User: The target is the bacterial conjugal transfer protein TraD: MRAWQVERRKRTRQLIELGGLVIKAGIVELTNDDRTTIYGAMLWMAAKLQSDEGEHARNLWTAKGRQTFDGERREEQMGGRA
The starting design is a 63-residue minibinder: MPKFDIEEVKEVLREYYEEGVNPHRYKFFPYLLALIYPDVTQEDLEELKKFINELIEEWEAAQ

Predicted starting complex, target first:
Amino acid sequence: MRAWQVERRKRTRQLIELGGLVIKAGIVELTNDDRTTIYGAMLWMAAKLQSDEGEHARNLWTAKGRQTFDGERREEQMGGRA
Amino acid sequence: MPKFDIEEVKEVLREYYEEGVNPHRYKFFPYLLALIYPDVTQEDLEELKKFINELIEEWEAAQ
């Protein structure tokens, strides 16, 4: 496989994973898939990261995300579904 | 230059499915793809959405 094909497939995987985070967090269901609402929420996140509280928020969000990823790894090893 | 290749995208989606990744999680991906690849047509997006729905049907049937 050529280097540019490897990089293109890697980018496709990254996009699938980013979209998966939106779904996994429940955002699509909570917003009824309203892209304007989703974008506004992301702008609010960006504003929080730029604020005086941004470093603290980043630390809290990272801890929450890490906790979720750890739970998923366990589920994948165990078959993942009830 | 990089080109959009719908068959390659379907291969990657199938690979994720074979790895056990729940295909309900793929449903937001076409929106992101359309933002990145300006040459993606509406027909391409509908084809991808249909393919993802087929993966979901296979997944649901396996439960």
Where does it sit?

Reply: On a mostly helical site. Target Arg8, Arg9 and Arg13 form a positive patch beside a hydrophobic stretch that includes Leu15, Ile16, Val22 and Ile23, with Lys24 and Arg35 beyond. All structures and binding effects here are computed predictions, not measurements.

User: Binder Arg25, in helix 2, sits near target Lys24. Would Arg25Tyr be expected to raise or lower binding?

Reply: Raise it, most likely. Tyr25 rests against target Ile23 and Lys24, probably replacing charge repulsion with useful packing. Binder Glu15 loses its salt bridge to target Arg13, but this becomes the best design so far.

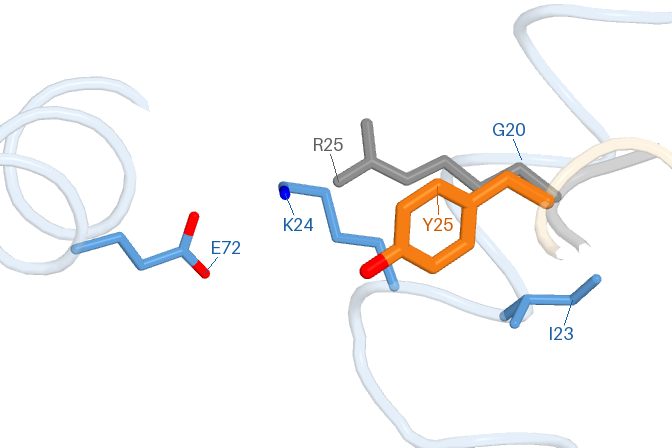
Arg25Tyr near target Ile23 and Lys24, with the old side chain gray, the new one orange and target residues blue. Dashes in these pictures mark polar contacts in a single prediction; the text follows the consensus of the predictions, so the two can differ.

User: Binder Tyr16 lies against target Arg13, Ile16 and Glu17, and Tyr25 against Ile23 and Lys24. With Tyr16Glu/Tyr25Gly, would the binder hold on more firmly?

Reply: No, far less firmly in the prediction, which finds no reliable placement. Removing both rings plausibly strips away too much packing, though neither change can be blamed alone.

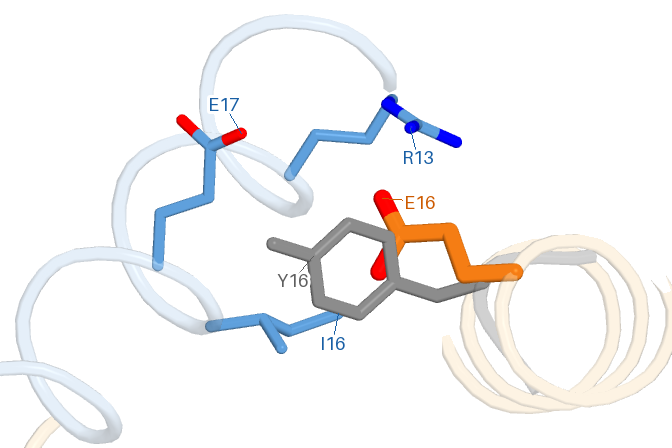
Tyr16Glu laid onto the earlier pose, beside target Arg13, Ile16 and Glu17.

User: Binder Leu13 touches target Ile16, while binder Phe28 covers Gly19, Val22, Ile23, Val28 and Ile38. Does Leu13Tyr/Phe28Arg outperform the best design so far?

Reply: No, it is predicted to underperform badly, and its position is uncertain. Arginine would bring a charge into a hydrophobic pocket, and the larger tyrosine may add crowding.

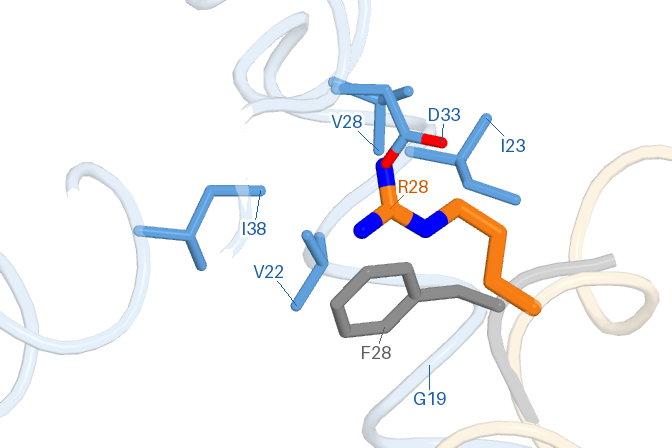
Phe28Arg laid onto the earlier pose, among target Gly19, Val22, Ile23, Val28 and Ile38.

User: Binder Asp5 pairs with target Arg8, Val12 meets target Arg9, Thr12 and Arg13, and Tyr16 covers target Arg13, Ile16 and Glu17. How does Asp5Arg/Val12Gln/Tyr16Met change binding?

Reply: It leaves predicted binding about as is, and is not kept. Arg5 loses the salt bridge, Met16 retains target Arg13 and Ile16, and binder Glu8 and Val9 lose packing. New hydrogen bonds may compensate: Gln12 to the backbone of target Arg9, and binder Pro2's backbone to target Arg8.

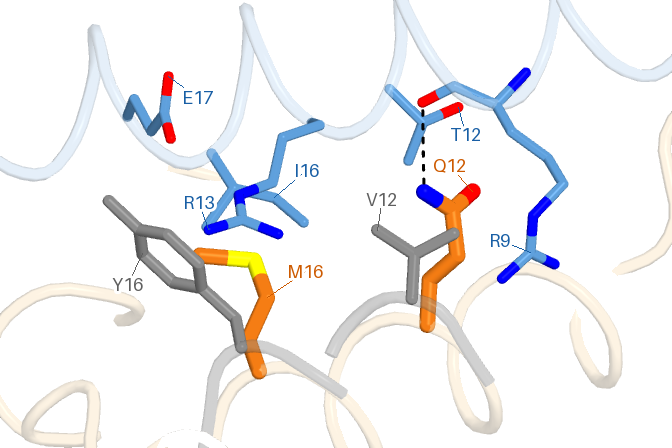
Val12Gln/Tyr16Met with target Arg9, Thr12, Arg13, Ile16 and Glu17.

User: Binder Leu13 contacts target Ile16, Tyr31 leans on target Arg35, and Leu33 grazes target Leu15. Would Leu13Val/Tyr31Val/Leu33Trp make binding worse or better?

Reply: Much worse, by the prediction, with no dependable arrangement of the complex. The shorter valines may leave gaps, while tryptophan may not fit where leucine does.

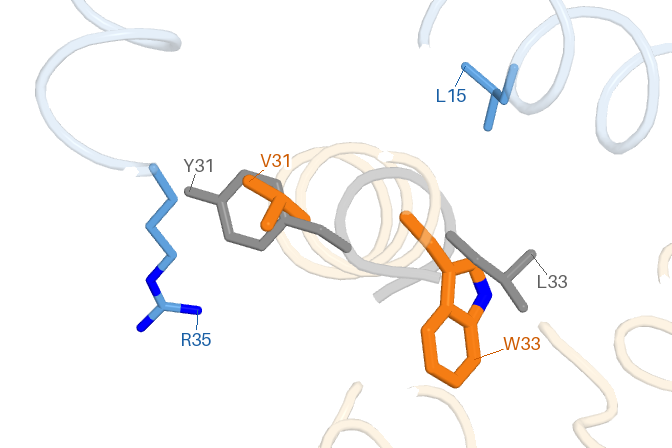
Tyr31Val/Leu33Trp with target Leu15 and Arg35.

User: Would Tyr16Met alone, replacing the ring against target Arg13, Ile16 and Glu17, be expected to raise or lower binding?

Reply: Neither; predicted binding is about unchanged, so tyrosine stays. Met16 reaches target Arg13 and Ile16 but not Glu17, and binder Leu32 slips off target Leu15. This suggests that nonpolar packing at position 16 can do without the ring.

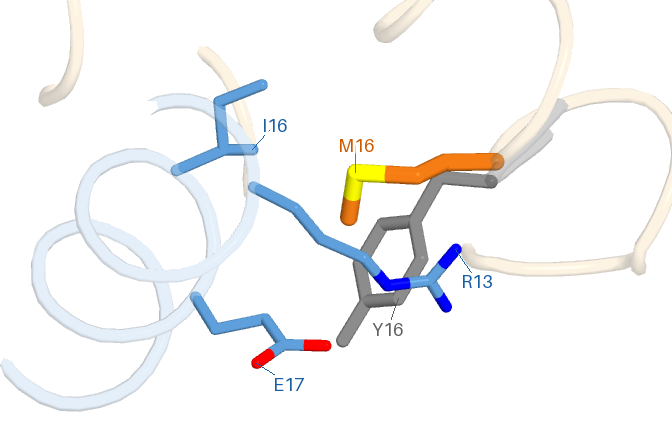
Tyr16Met beside target Arg13, Ile16 and Glu17.

User: Binder Glu15 forms a salt bridge with target Arg9, and Leu33 brushes target Leu15. Would Glu15Trp/Leu33Lys give a firmer hold?

Reply: No, a far weaker one is expected, and no clear binding position emerges. Losing an acid and adding a lysine probably suits this arginine-rich site poorly, and Lys33 may also disturb the binder's own packing.

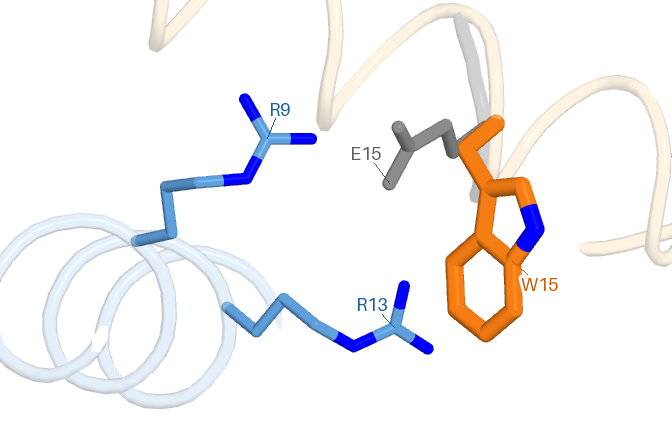
Glu15Trp laid onto the earlier pose, near target Arg9 and Arg13.

User: Binder Tyr25 rests on target Ile23 and Lys24, while Pro38 and Leu45 make no lasting target contact. Does Tyr25Arg/Pro38Asp/Leu45Ile outperform the best design so far?

Reply: No, it falls far behind in the prediction and cannot be placed reliably. Arg25 probably restores the repulsion with target Lys24; the contacts do not explain what the other changes contribute.

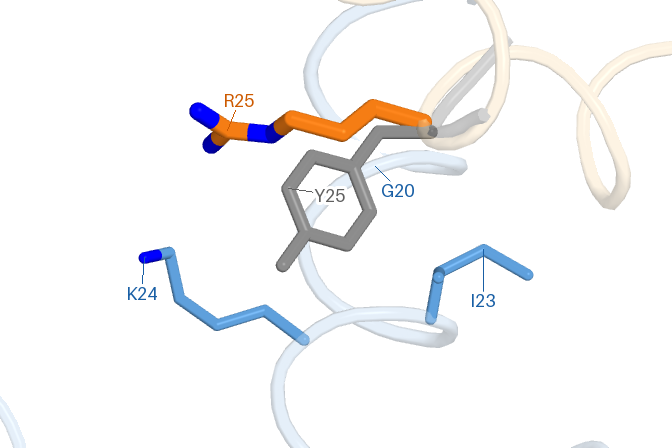
Tyr25Arg near target Gly20, Ile23 and Lys24.

User: Binder Lys3 makes a backbone hydrogen bond to target Arg8, and Ile36 sits against target Leu15. Briefly, how does Lys3Glu/Ile36Ala change binding?

Reply: It boosts predicted binding, and both changes carry forward. Glu3 only grazes target Arg8, Ala36 only grazes target Leu15, and binder Val12 loses target Arg13, so contacts do not explain the gain. A more negative binder may simply suit the positive site.

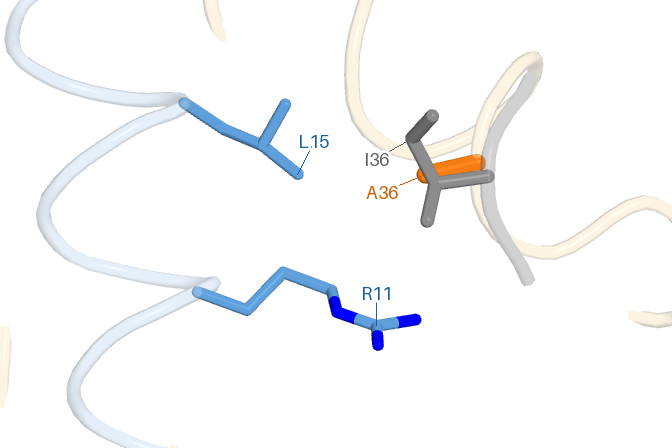
Ile36Ala beside target Arg11 and Leu15.

User: Binder Glu8 lies against target Arg8 and Arg9, forming a salt bridge with the former, and Glu15 pairs with the latter. Hypothetically, would Glu8Phe/Glu15Pro be worse or better?

Reply: Far worse, as modelled. The binder shifts: Phe8 meets target Arg9, Thr12 and Arg13, Pro15 has no steady partner, and binder Val9 and Val12 lose packing. Binder Tyr16 and Tyr25 gain contacts, but these apparently cannot offset lost salt bridges and a proline within helix 1.

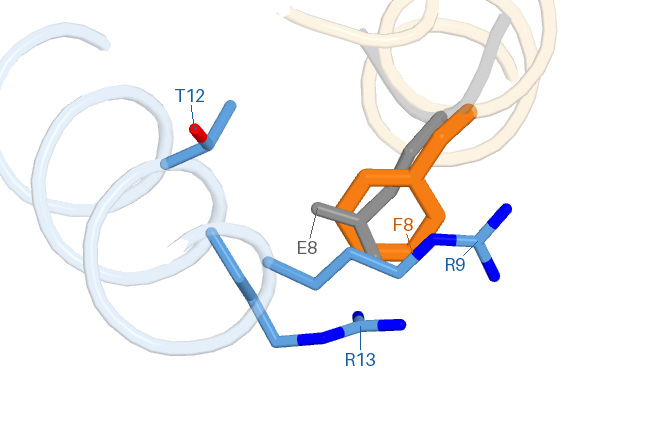
Glu8Phe with target Arg9, Thr12 and Arg13, the old binder laid onto the new pose.

User: Binder Pro2 touches target Trp4, and Tyr25 touches target Ile23 and Lys24. Would Pro2Glu/Tyr25Arg be expected to raise or lower binding?

Reply: Lower it, most likely. Glu2 makes no lasting contact, and Arg25 again faces the like charge of target Lys24. That fits the earlier preference for tyrosine, though losing Pro2 may contribute.

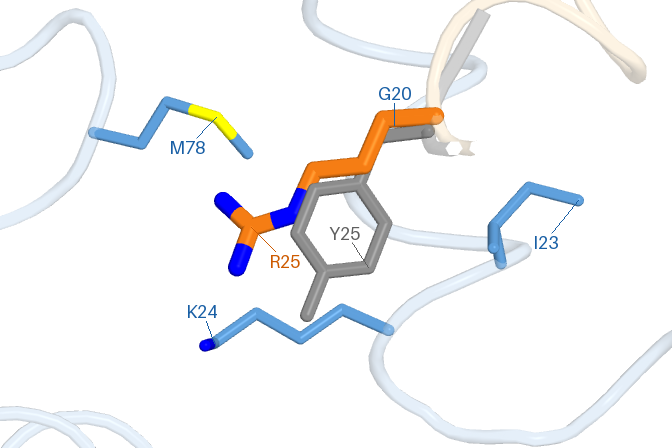
Tyr25Arg with target Gly20, Ile23, Lys24 and Met78.

User: Binder Tyr31 leans on target Arg35. With Tyr31Pro, would the binder hold on more firmly?

Reply: No, much less firmly, according to the prediction. Pro31 loses that contact, although binder Tyr37 gains packing and a hydrogen bond with target Arg11. Proline lacks a backbone NH, so it probably disrupts helix 2 besides removing the ring.

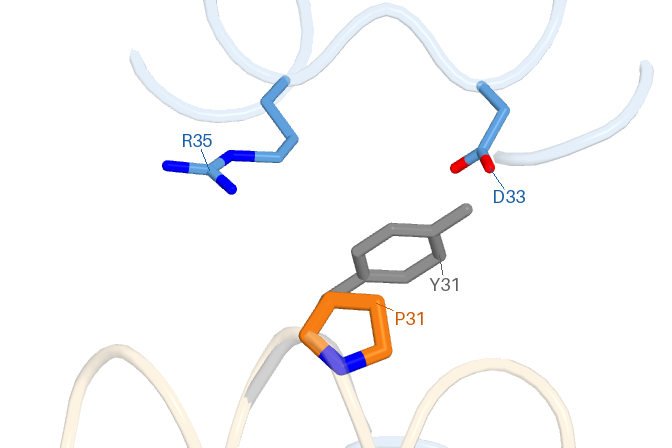
Tyr31Pro near target Asp33 and Arg35.

User: Binder Asp5 and Glu8 both pair with target Arg8, and Phe29 covers target Thr12, Leu15 and Ile16. Does Asp5Tyr/Glu8Gln/Phe29Leu outperform the best design so far?

Reply: No, it is computed to underperform severely, with no trustworthy placement. Neutral replacements cannot form those salt bridges, and leucine may underfill the space phenylalanine occupies. Either could matter.

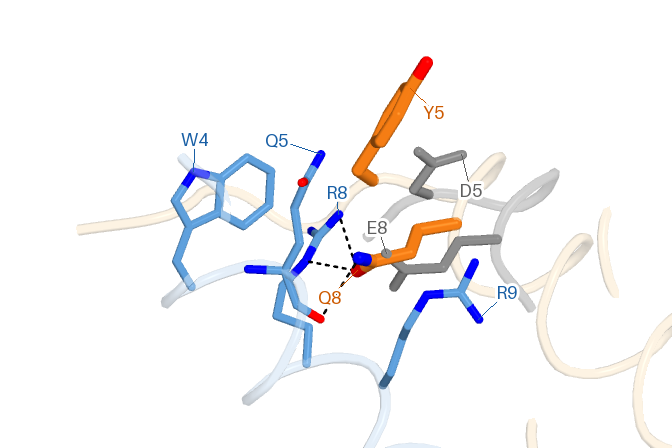
Asp5Tyr/Glu8Gln with target Trp4, Gln5, Arg8 and Arg9.

User: Binder Glu11 pairs with target Arg9, Lys27 brushes target Ile23, and Tyr31 rests on target Arg35. What does Glu11Lys/Lys27Gly/Tyr31Met do to binding?

Reply: It sharply erodes predicted binding. Met31 still meets Arg35 and Gly27 still brushes Ile23, but Lys11 puts a positive charge beside Arg9. That repulsion is a plausible cause, and glycine may also loosen helix 2.

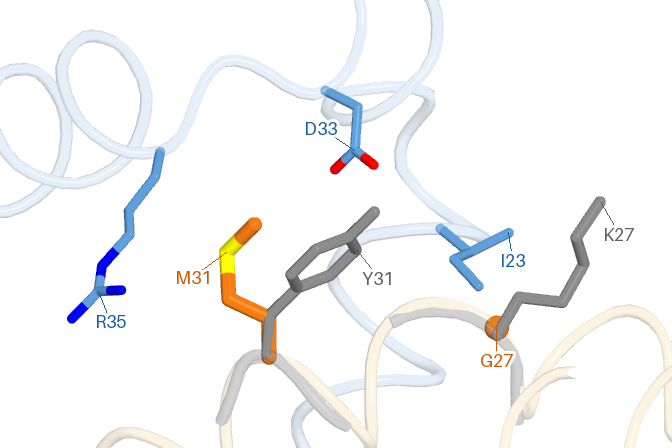
Lys27Gly/Tyr31Met with target Ile23, Asp33 and Arg35.

User: Binder Phe29 covers target Thr12, Leu15 and Ile16. Would Phe29Gln alone make binding worse or better?

Reply: Far worse, in the prediction, and the binder has no well-defined position. A polar amide seems a poor substitute for a ring on this largely hydrophobic surface.

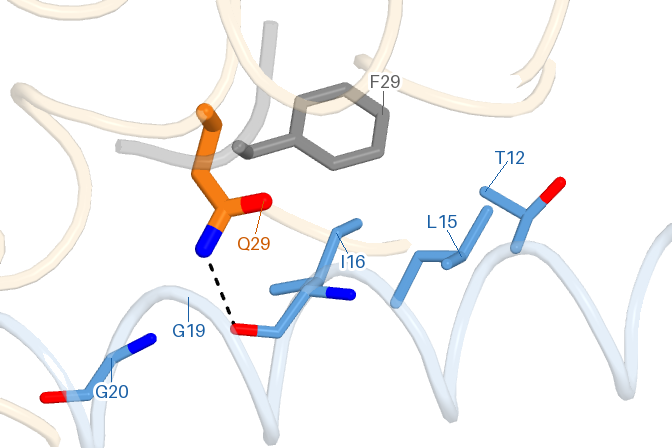
Phe29Gln among target Thr12, Leu15, Ile16, Gly19 and Gly20.

User: Binder Phe4 and Tyr26 have no steady target contact, while Tyr16 touches target Arg13, Ile16 and Glu17, hydrogen bonding to Glu17. Would Phe4Trp/Tyr16Leu/Tyr26Phe be expected to raise or lower binding?

Reply: Raise it, most likely, and all three changes are kept. Leu16 meets target Arg13 and Ile16, Phe26 also reaches Ile16, and binder Trp4 grazes target Arg8. Binder Glu8 gains a hydrogen bond to target Thr12 and Val12 regains Arg13, while binder Pro2 and Phe29 lose target Trp4 and Thr12, respectively. Better burial of target Ile16 may explain the gain, but no change is isolated.

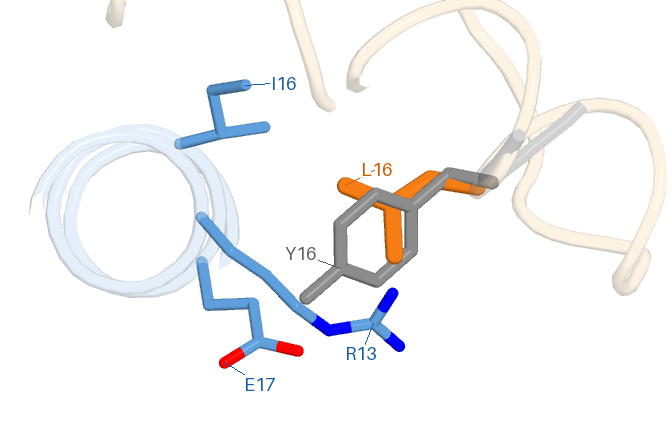
Tyr16Leu beside target Arg13, Ile16 and Glu17.

User: Binder Trp4 grazes target Arg8, Tyr25 rests on target Ile23 and Lys24, and Tyr37 skims target Arg11 and Leu15. Would Trp4Phe/Tyr25Asp/Tyr37Phe hold on more firmly?

Reply: No, far less firmly, as modelled. Asp25 forms a salt bridge with target Lys24, Phe4 and Phe37 make only light contact, and binder Glu8 loses its hydrogen bond to target Thr12. A charge pair may not replace Tyr25's packing, though the other changes could share responsibility.

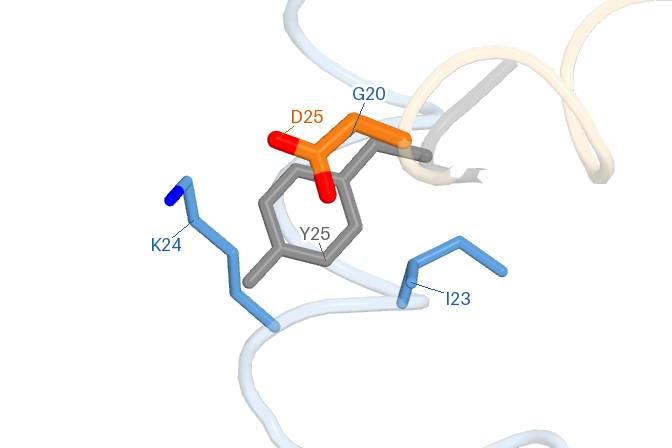
Tyr25Asp near target Gly20, Ile23 and Lys24.

User: Which design is best overall?

Reply: The one carrying Lys3Glu/Phe4Trp/Tyr16Leu/Arg25Tyr/Tyr26Phe/Ile36Ala, predicted to bind far better than the start: MPEWDIEEVKEVLRELYEEGVNPHYFKFFPYLLALAYPDVTQEDLEELKKFINELIEEWEAAQ

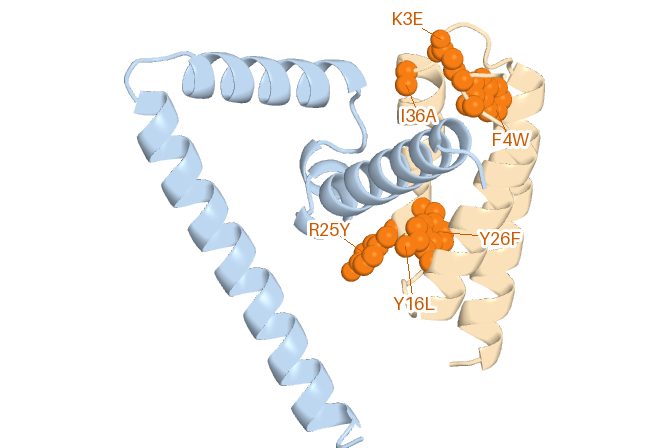
The final complex, with the target pale blue, the binder pale orange and side chains that differ from the start as orange spheres.

User: What does this target want from a binder?

Reply: The predictions favor a hydrophobic face with an acidic edge. On helix 2, binder Phe28 fills the pocket around target Val22 and Ile23, Phe29 covers target Leu15 and Ile16, and Leu32 meets target Leu18. Tyrosine suits position 25, against target Ile23 and Lys24, and position 31, against target Arg35. Single changes support Tyr25, Phe29 and Tyr31, the last only against proline. Nonpolar binder Val12, Leu13, Leu16 and Phe26 surround target Ile16, with tyrosine or methionine also tolerated at position 16.

On helix 1, the predictions favor glutamates at 8, 11, 15 and 19 facing target Arg8, Arg9 and Arg13, although this rests on contacts and combined changes. They generally disfavor positive charges beside target Arg9 or Lys24, polar replacements for Phe28 or Phe29, and proline or glycine at the helical positions tried.